User: The target is Peptidase S24 from Cyclonatronum, possibly just one domain of it.

Target sequence: MKPTVSRTVGDLVAVSEKLLKRGYHVRIKAGGQSMYPYLLNGDQLEVEPATLETLEPGDIVVFRRNQNLIAHRLHQVTGSGEHIRGLSIGDSGLSKDEMLTPDIVAGRVVARVRDGEEKPLRTPEAIRYGKRMVRLYPVPHFFAQLRLRFSQLLRRAGNLARKVSKS

Starting minibinder: MLRLREVFYYSYDDDDLDKLRKKKERFRKRVMKIAEKVSPGYRIIVTLIKEKVKDKNGKLKNRVFLEMIVRKRKE

Structure prediction before any mutation:
């Protein structure tokens, strides 16, 4: 039985983690819908090194899960020293919350690049937004799921309208 | 602005995964070597993206894009 695609993703994760540990920023590609609408599939994320000691609730933490790097919002940091722990939750509510330990935390998202445009995410406005998402949990996540459904419906309707207009 | 860029392709059926790992490590080492010479007023951003693409014959391949950019810090 031959290995599949899952191990090739792990190779990029290992290199990214090594570079972050050396103090470099990395850019990785966002996949999936777990941070919708804040981060979209295909966004490039600039990540800086960070630890649970330097992260704050509201930050978008990058951590290792199996053979992937995951970007979710940090909701809580508890404990200290070796016993420090974080709680991360994706903005869209599509994923389970996750307990973070020091060994899996790789960094913090500081910018998003979408369609060639870079948007910094460490501005006072972005930080306030993140803190609101945490403070008001789970209400924003419920509405994010509804918004995602409507966005998908509108996309399908637009595709159908384009097909009709070409005839 | 200093930019180092590498693009390579591989297919699981055609390529040795060990060879791919070595290429990634060589890129990382080049980044580290350049980084030793970069002044504190600059930051280094490394882009690492893997995606599936189709070649001219429609065969699926993995495209790995590696890029280092040296950029002046703002503040």

Reply: All structures and outcomes here are computed predictions, with no confirmation by experiment.

User: I only have budget for variants that improve binding. Does the binder change Lys24Glu qualify?

Reply: It doesn't; predicted binding is about flat. This reverses a charge in the binder's first helix, but neither version settles into a reliable position on the target, so there are no contacts to compare. The starting sequence remains the working design.

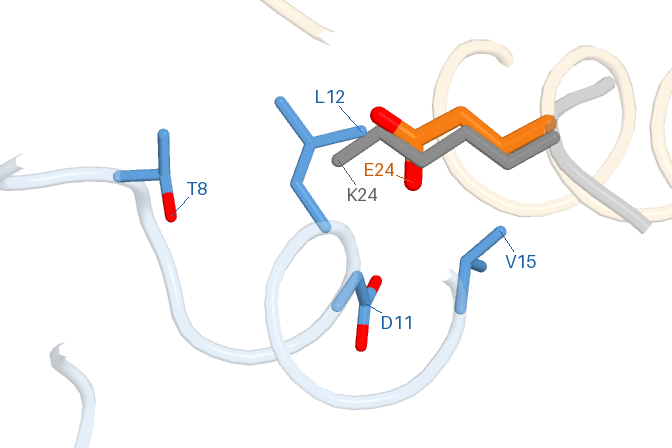
Lys24Glu with target Thr8, Asp11, Leu12 and Val15, showing the old side chain in gray, the new one in orange and target residues in blue. The close-ups each come from a single predicted structure, whose polar contacts are dashed; some don't hold up in repeat predictions, and the text doesn't count them.

User: Can I order Glu51Asn without worrying about losing binding?

Reply: No, binding is predicted to drop. The binder's second strand trades a negative charge for a shorter, neutral amide. The charge or the reach may matter, but the docking is too uncertain to identify a partner.

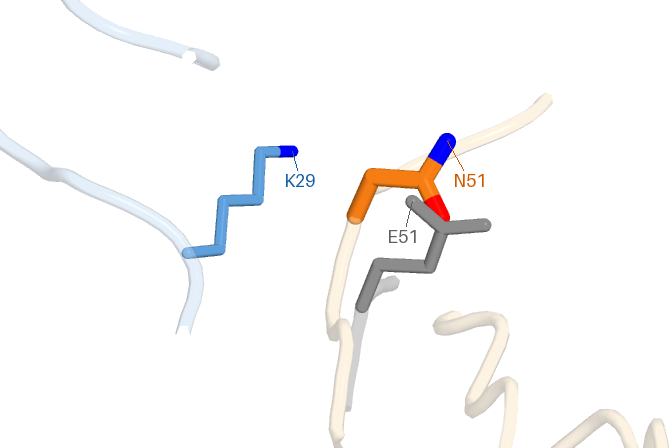
Glu51Asn, shown with target Lys29.

User: Claim: the Thr47Asn variant is a better binder than the working design. Agree or disagree?

Reply: Disagree; it is predicted to bind worse. No dependable contacts explain this. Threonine's branched side chain suits a strand better than asparagine does, so the change may unsettle the binder's second strand.

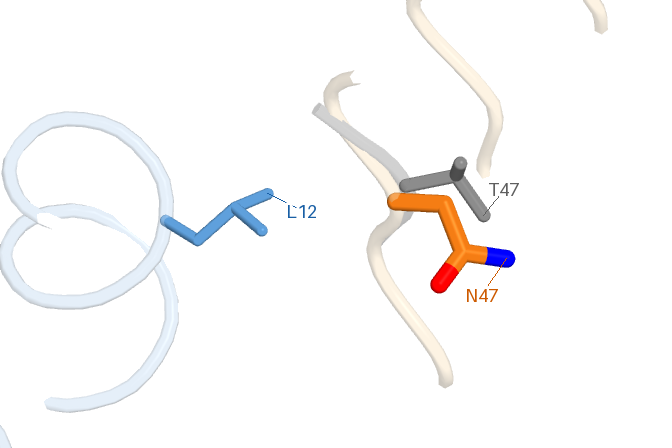
Thr47Asn with target Leu12, the old binder laid onto the new pose.

User: Which direction does binding move with Met32Phe + Ile44His?

Reply: Downward, in the prediction. A rigid ring replaces a flexible side chain in the binder's first helix, and a polar ring replaces a hydrophobic side chain in its second strand. Neither design docks convincingly, and either change could be responsible.

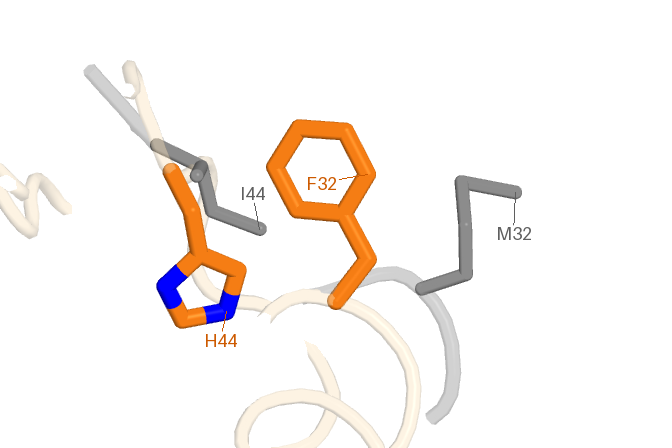
Met32Phe + Ile44His, the old binder laid onto the new pose, with no target residue near enough to draw.

User: Say what Ile49Tyr does to the interaction with the target.

Reply: Nothing notable; the modelled interaction stays about the same. Both residues are comfortable in strands, which may be why the binder's second strand tolerates the larger ring. Placement on the target remains unresolved, and the change is not kept.

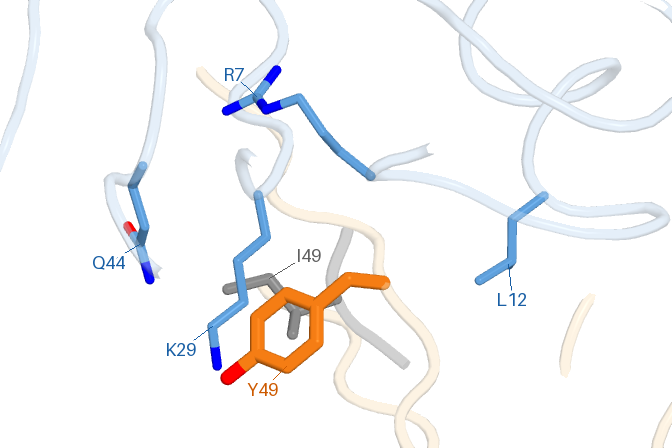
Ile49Tyr, shown with target Arg7, Leu12, Lys29 and Gln44.

User: Does Glu51Thr earn a place in a budget reserved for improvements?

Reply: It doesn't; predicted binding goes down. Threonine suits strands, yet it loses here as asparagine does. That suggests glutamate's charge or length is what counts, though there is no trustworthy pose to check this against.

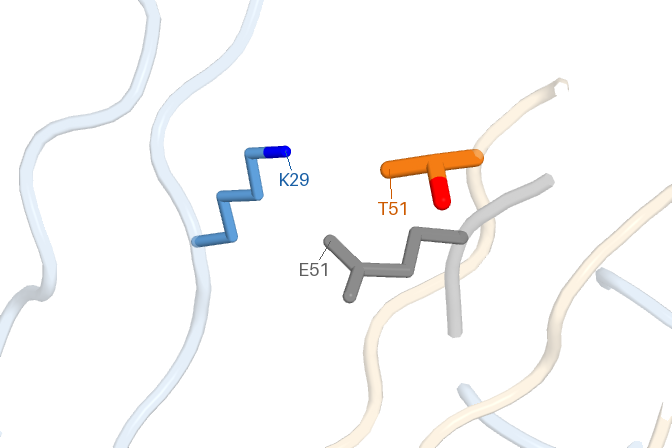
Glu51Thr, shown with target Lys29.

User: Can I order Leu17Ile + Ile49Pro without risking binding?

Reply: No, binding is expected to fall. With the docking uncertain, I can only infer a cause. Proline removes a backbone hydrogen-bond donor from the binder's second strand, while isoleucine may suit its first helix less well than leucine. This trial doesn't separate the two.

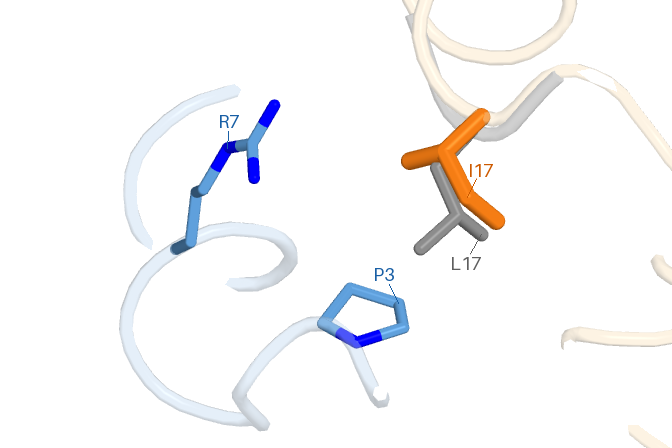
Leu17Ile with target Pro3 and Arg7, the old binder laid onto the new pose.

User: Claim: Tyr12Leu beats the working design. Agree or disagree?

Reply: Disagree; the two are predicted to be about equal. A binder loop loses an aromatic ring and its hydroxyl but keeps a hydrophobic side chain. Neither version finds a well-defined place on the target, and tyrosine stays.

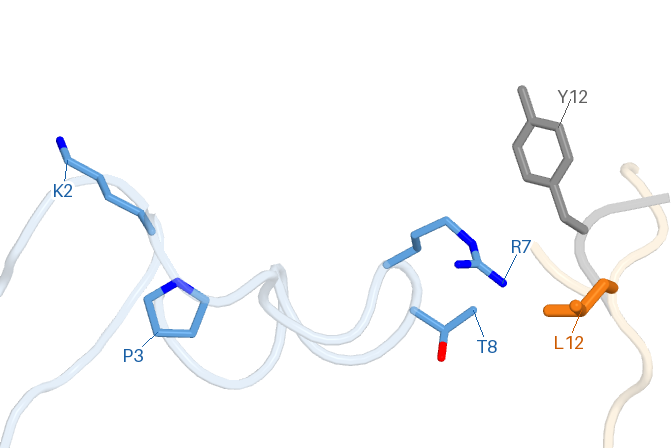
Binder Tyr12Leu, shown with target Lys2, Pro3, Arg7 and Thr8.

User: Which way does binding move with Val31Asn?

Reply: Downward, as computed. Asparagine is polar and a poor helix former, so it may disturb packing around the binder's first helix. There are no reliable target contacts to account for the drop.

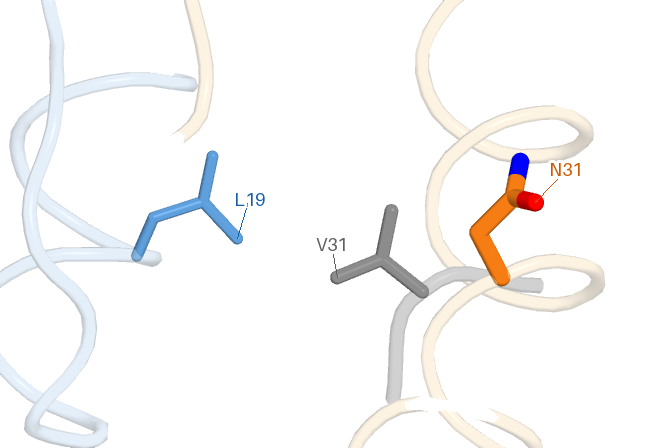
Val31Asn, shown with target Leu19.

User: Say what Leu48Glu does to the interaction.

Reply: It is predicted to loosen it. A hydrophobic side chain on the binder's second strand becomes charged, which would be costly if it has to be buried. The pose is too uncertain to confirm that, and the working design is still the starting sequence.

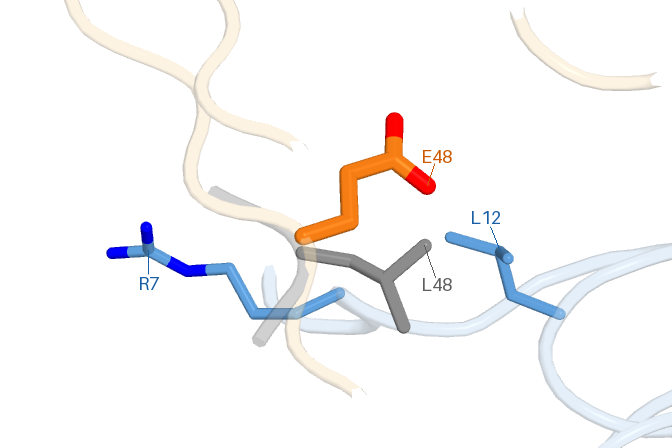
Leu48Glu with target Arg7 and Leu12, the old binder laid onto the new pose.

User: I'm still paying only for improvements. Does Lys24Ile qualify?

Reply: It qualifies; predicted binding rises sharply. The binder previously had no clear placement, and now it docks with Ile24, in its first helix, resting against target Leu12. Glutamate at this position makes little difference, so simply removing the positive charge seems insufficient. The likelier explanation is that a nonpolar side chain can cover the target's leucine, which neither charged residue does well. Lys24Ile enters the working design.

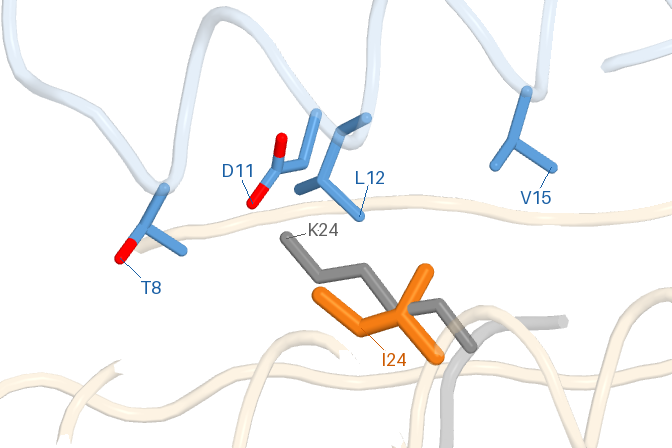
Lys24Ile, shown with target Thr8, Asp11, Leu12 and Val15.

User: Can I add Met68Phe without worrying about losing binding?

Reply: No, a large drop is predicted. Neither side chain at this position in the binder's third strand keeps a consistent contact with the target. Elsewhere, binder Ile45 loses its packing against target His25 and Glu46, while binder Arg43 gains a salt bridge to that same Glu46. The stiff ring may alter the binder's internal packing and shift its second strand, at a cost the new salt bridge doesn't repay.

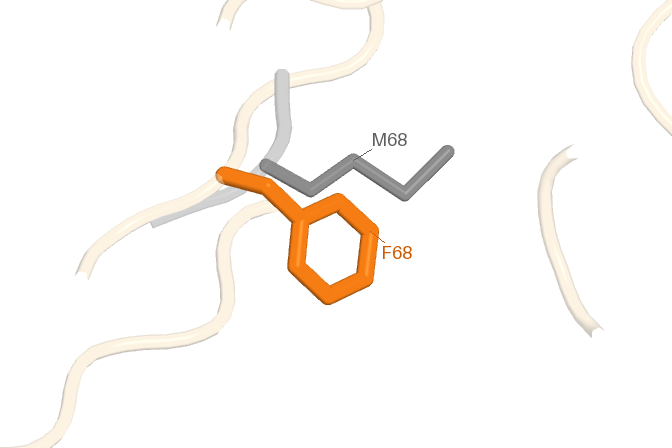
Met68Phe, with no target residue near enough to draw.

User: Claim: Glu51Lys + Leu66Pro binds better than the working design. Agree or disagree?

Reply: Disagree; it is predicted to bind far worse. In the working design, binder Glu51 forms a salt bridge with target Lys29, and binder Leu66, in the third strand, just grazes target Leu12. The variant no longer docks reliably. Lysine would turn an attraction into a repulsion, and proline could break the strand, so either might do the damage. Still, every trial replacing binder Glu51 has fared worse, which fits a useful role for its negative charge.

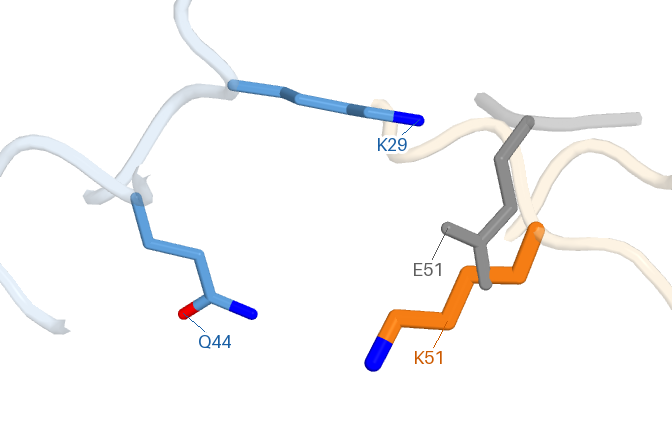
Glu51Lys with target Lys29 and Gln44, the variant laid onto the earlier design's pose.

User: Which direction does binding move with Asp14Pro + Lys50Leu?

Reply: Upward, according to the prediction. On the binder's second strand, Lys50 only brushes target Val9 and Leu12, whereas Leu50 nestles against both and against target Thr8. Leucine plausibly suits this largely nonpolar face of the target helix better than a charged side chain does. Binder position 14, early in the first helix, has no lasting target contact before or after, though proline is often tolerated where a helix begins. The contacts point toward the leucine, but neither change is tested alone. Both join the working design.

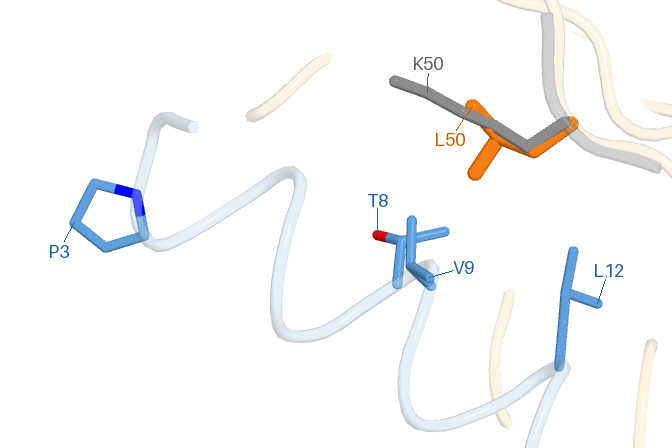
Lys50Leu, shown with target Pro3, Thr8, Val9 and Leu12.

User: Say what Arg28Glu does to the interaction with the target.

Reply: It tightens the modelled interaction. Arg28, in the binder's first helix, lies against target Val15 and Lys18, bringing two positive charges close together. Glutamate keeps the valine contact and forms a salt bridge with the lysine. Some packing is lost, between binder Ile24 and target Val15 and between binder Leu48 and target Leu19, but turning repulsion into attraction appears to outweigh it. Arg28Glu is carried forward.

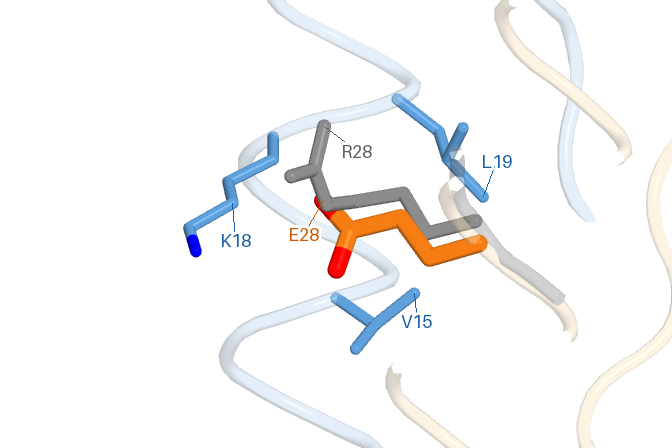
Arg28Glu, shown with target Val15, Lys18 and Leu19.

User: On the same budget rule, does Met32Leu qualify?

Reply: It doesn't; predicted binding is essentially level. From the binder's first helix, Met32 touches target Leu19 and Arg22, while the shorter leucine keeps only the arginine contact. The missing contact seems to cost little when the side chain remains hydrophobic and suited to a helix. The working design keeps methionine.

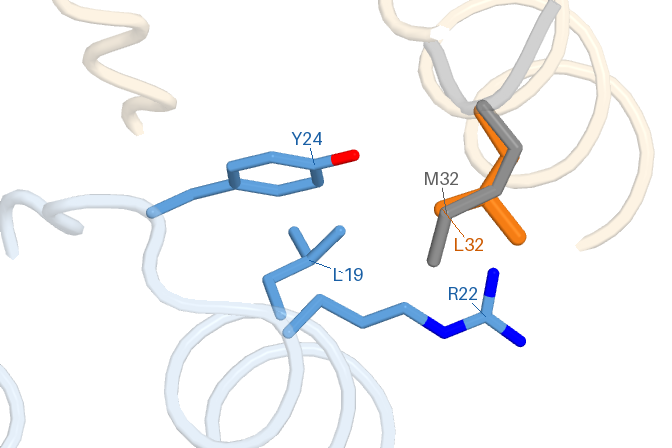
Met32Leu, shown with target Leu19, Arg22 and Tyr24.

User: Can I order Leu50Phe + Val64Ile and count on keeping binding?

Reply: No, binding is predicted to weaken. In the current working design, binder Leu50 sits against target Thr8 and Leu12; phenylalanine meets target Val5 and Val9 instead. In the binder's third strand, Val64 only skims target Thr8 and Leu12, and isoleucine makes fuller contact with them. Binder Tyr10 also gains packing and a hydrogen bond with target Thr8. These contacts don't readily explain the loss. Two larger side chains may fit the patch less comfortably, but neither can be singled out, and neither is kept.

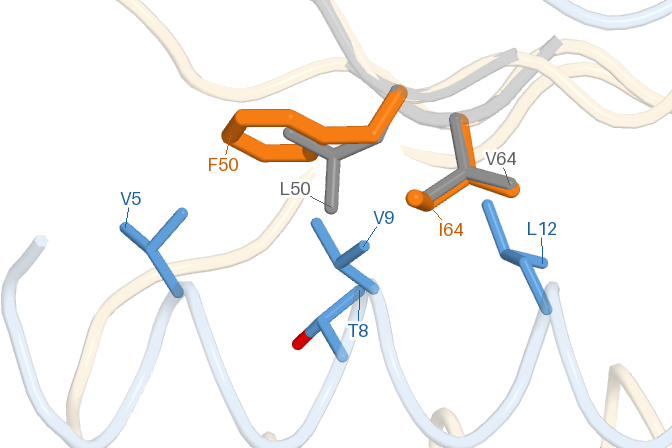
Leu50Phe + Val64Ile, shown with target Val5, Thr8, Val9 and Leu12.

User: Which design comes out best overall?

Reply: The one carrying Asp14Pro + Lys24Ile + Arg28Glu + Lys50Leu. It is predicted to bind far better than the start, and its interface is modelled with confidence.

Final sequence: MLRLREVFYYSYDPDDLDKLRKKIERFEKRVMKIAEKVSPGYRIIVTLILEKVKDKNGKLKNRVFLEMIVRKRKE

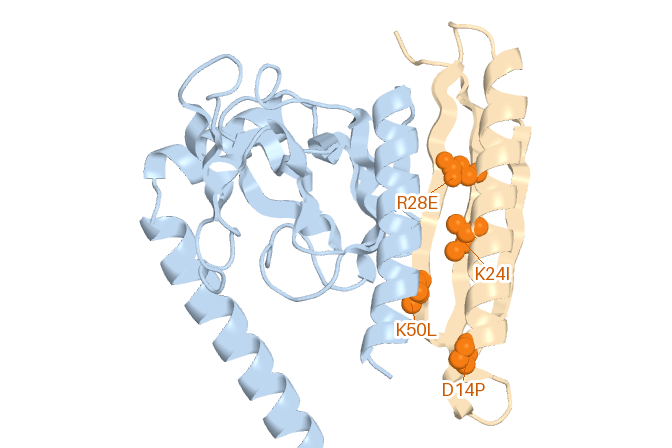
The whole final complex, with the target in pale blue, the binder in pale orange and the side chains that differ from the start as orange spheres.

User: What does this target want from a binder?

Reply: The predictions favor a strand that pairs with the target's own. Binder Ile44, Val46 and Leu48 make backbone hydrogen bonds along target His25 and Arg27. Between and beside them, binder Ile45, Thr47 and Ile49 lay branched side chains on the target's strands.

They also favor hydrophobic cover for the target's helical face, especially Leu12, where binder Ile24, Leu48 and Leu50 converge. Isoleucine at binder position 24 has the clearest support, since it brings a large predicted gain by itself. Farther along, binder Met32 and Val46 cover target Leu19, although leucine does about as well as that methionine.

Around this patch, they favor complementary charges: binder Glu28 with target Lys18, and binder Glu51 with target Lys29. The final model also has salt bridges from binder Asp18, Arg21 and Arg71 to target Arg7, Asp11 and Glu118, respectively, though no trial tests them.

On the binder, the predictions argue against charged residues at 24 and 48, arginine at 28, asparagine at 31 or 47, and giving up glutamate at 51. Phenylalanine at 68 is strongly disfavored even without steady contact with the target. Prolines within the strands and extra bulk at 50 and 64 also look best avoided, though that evidence comes only from paired changes.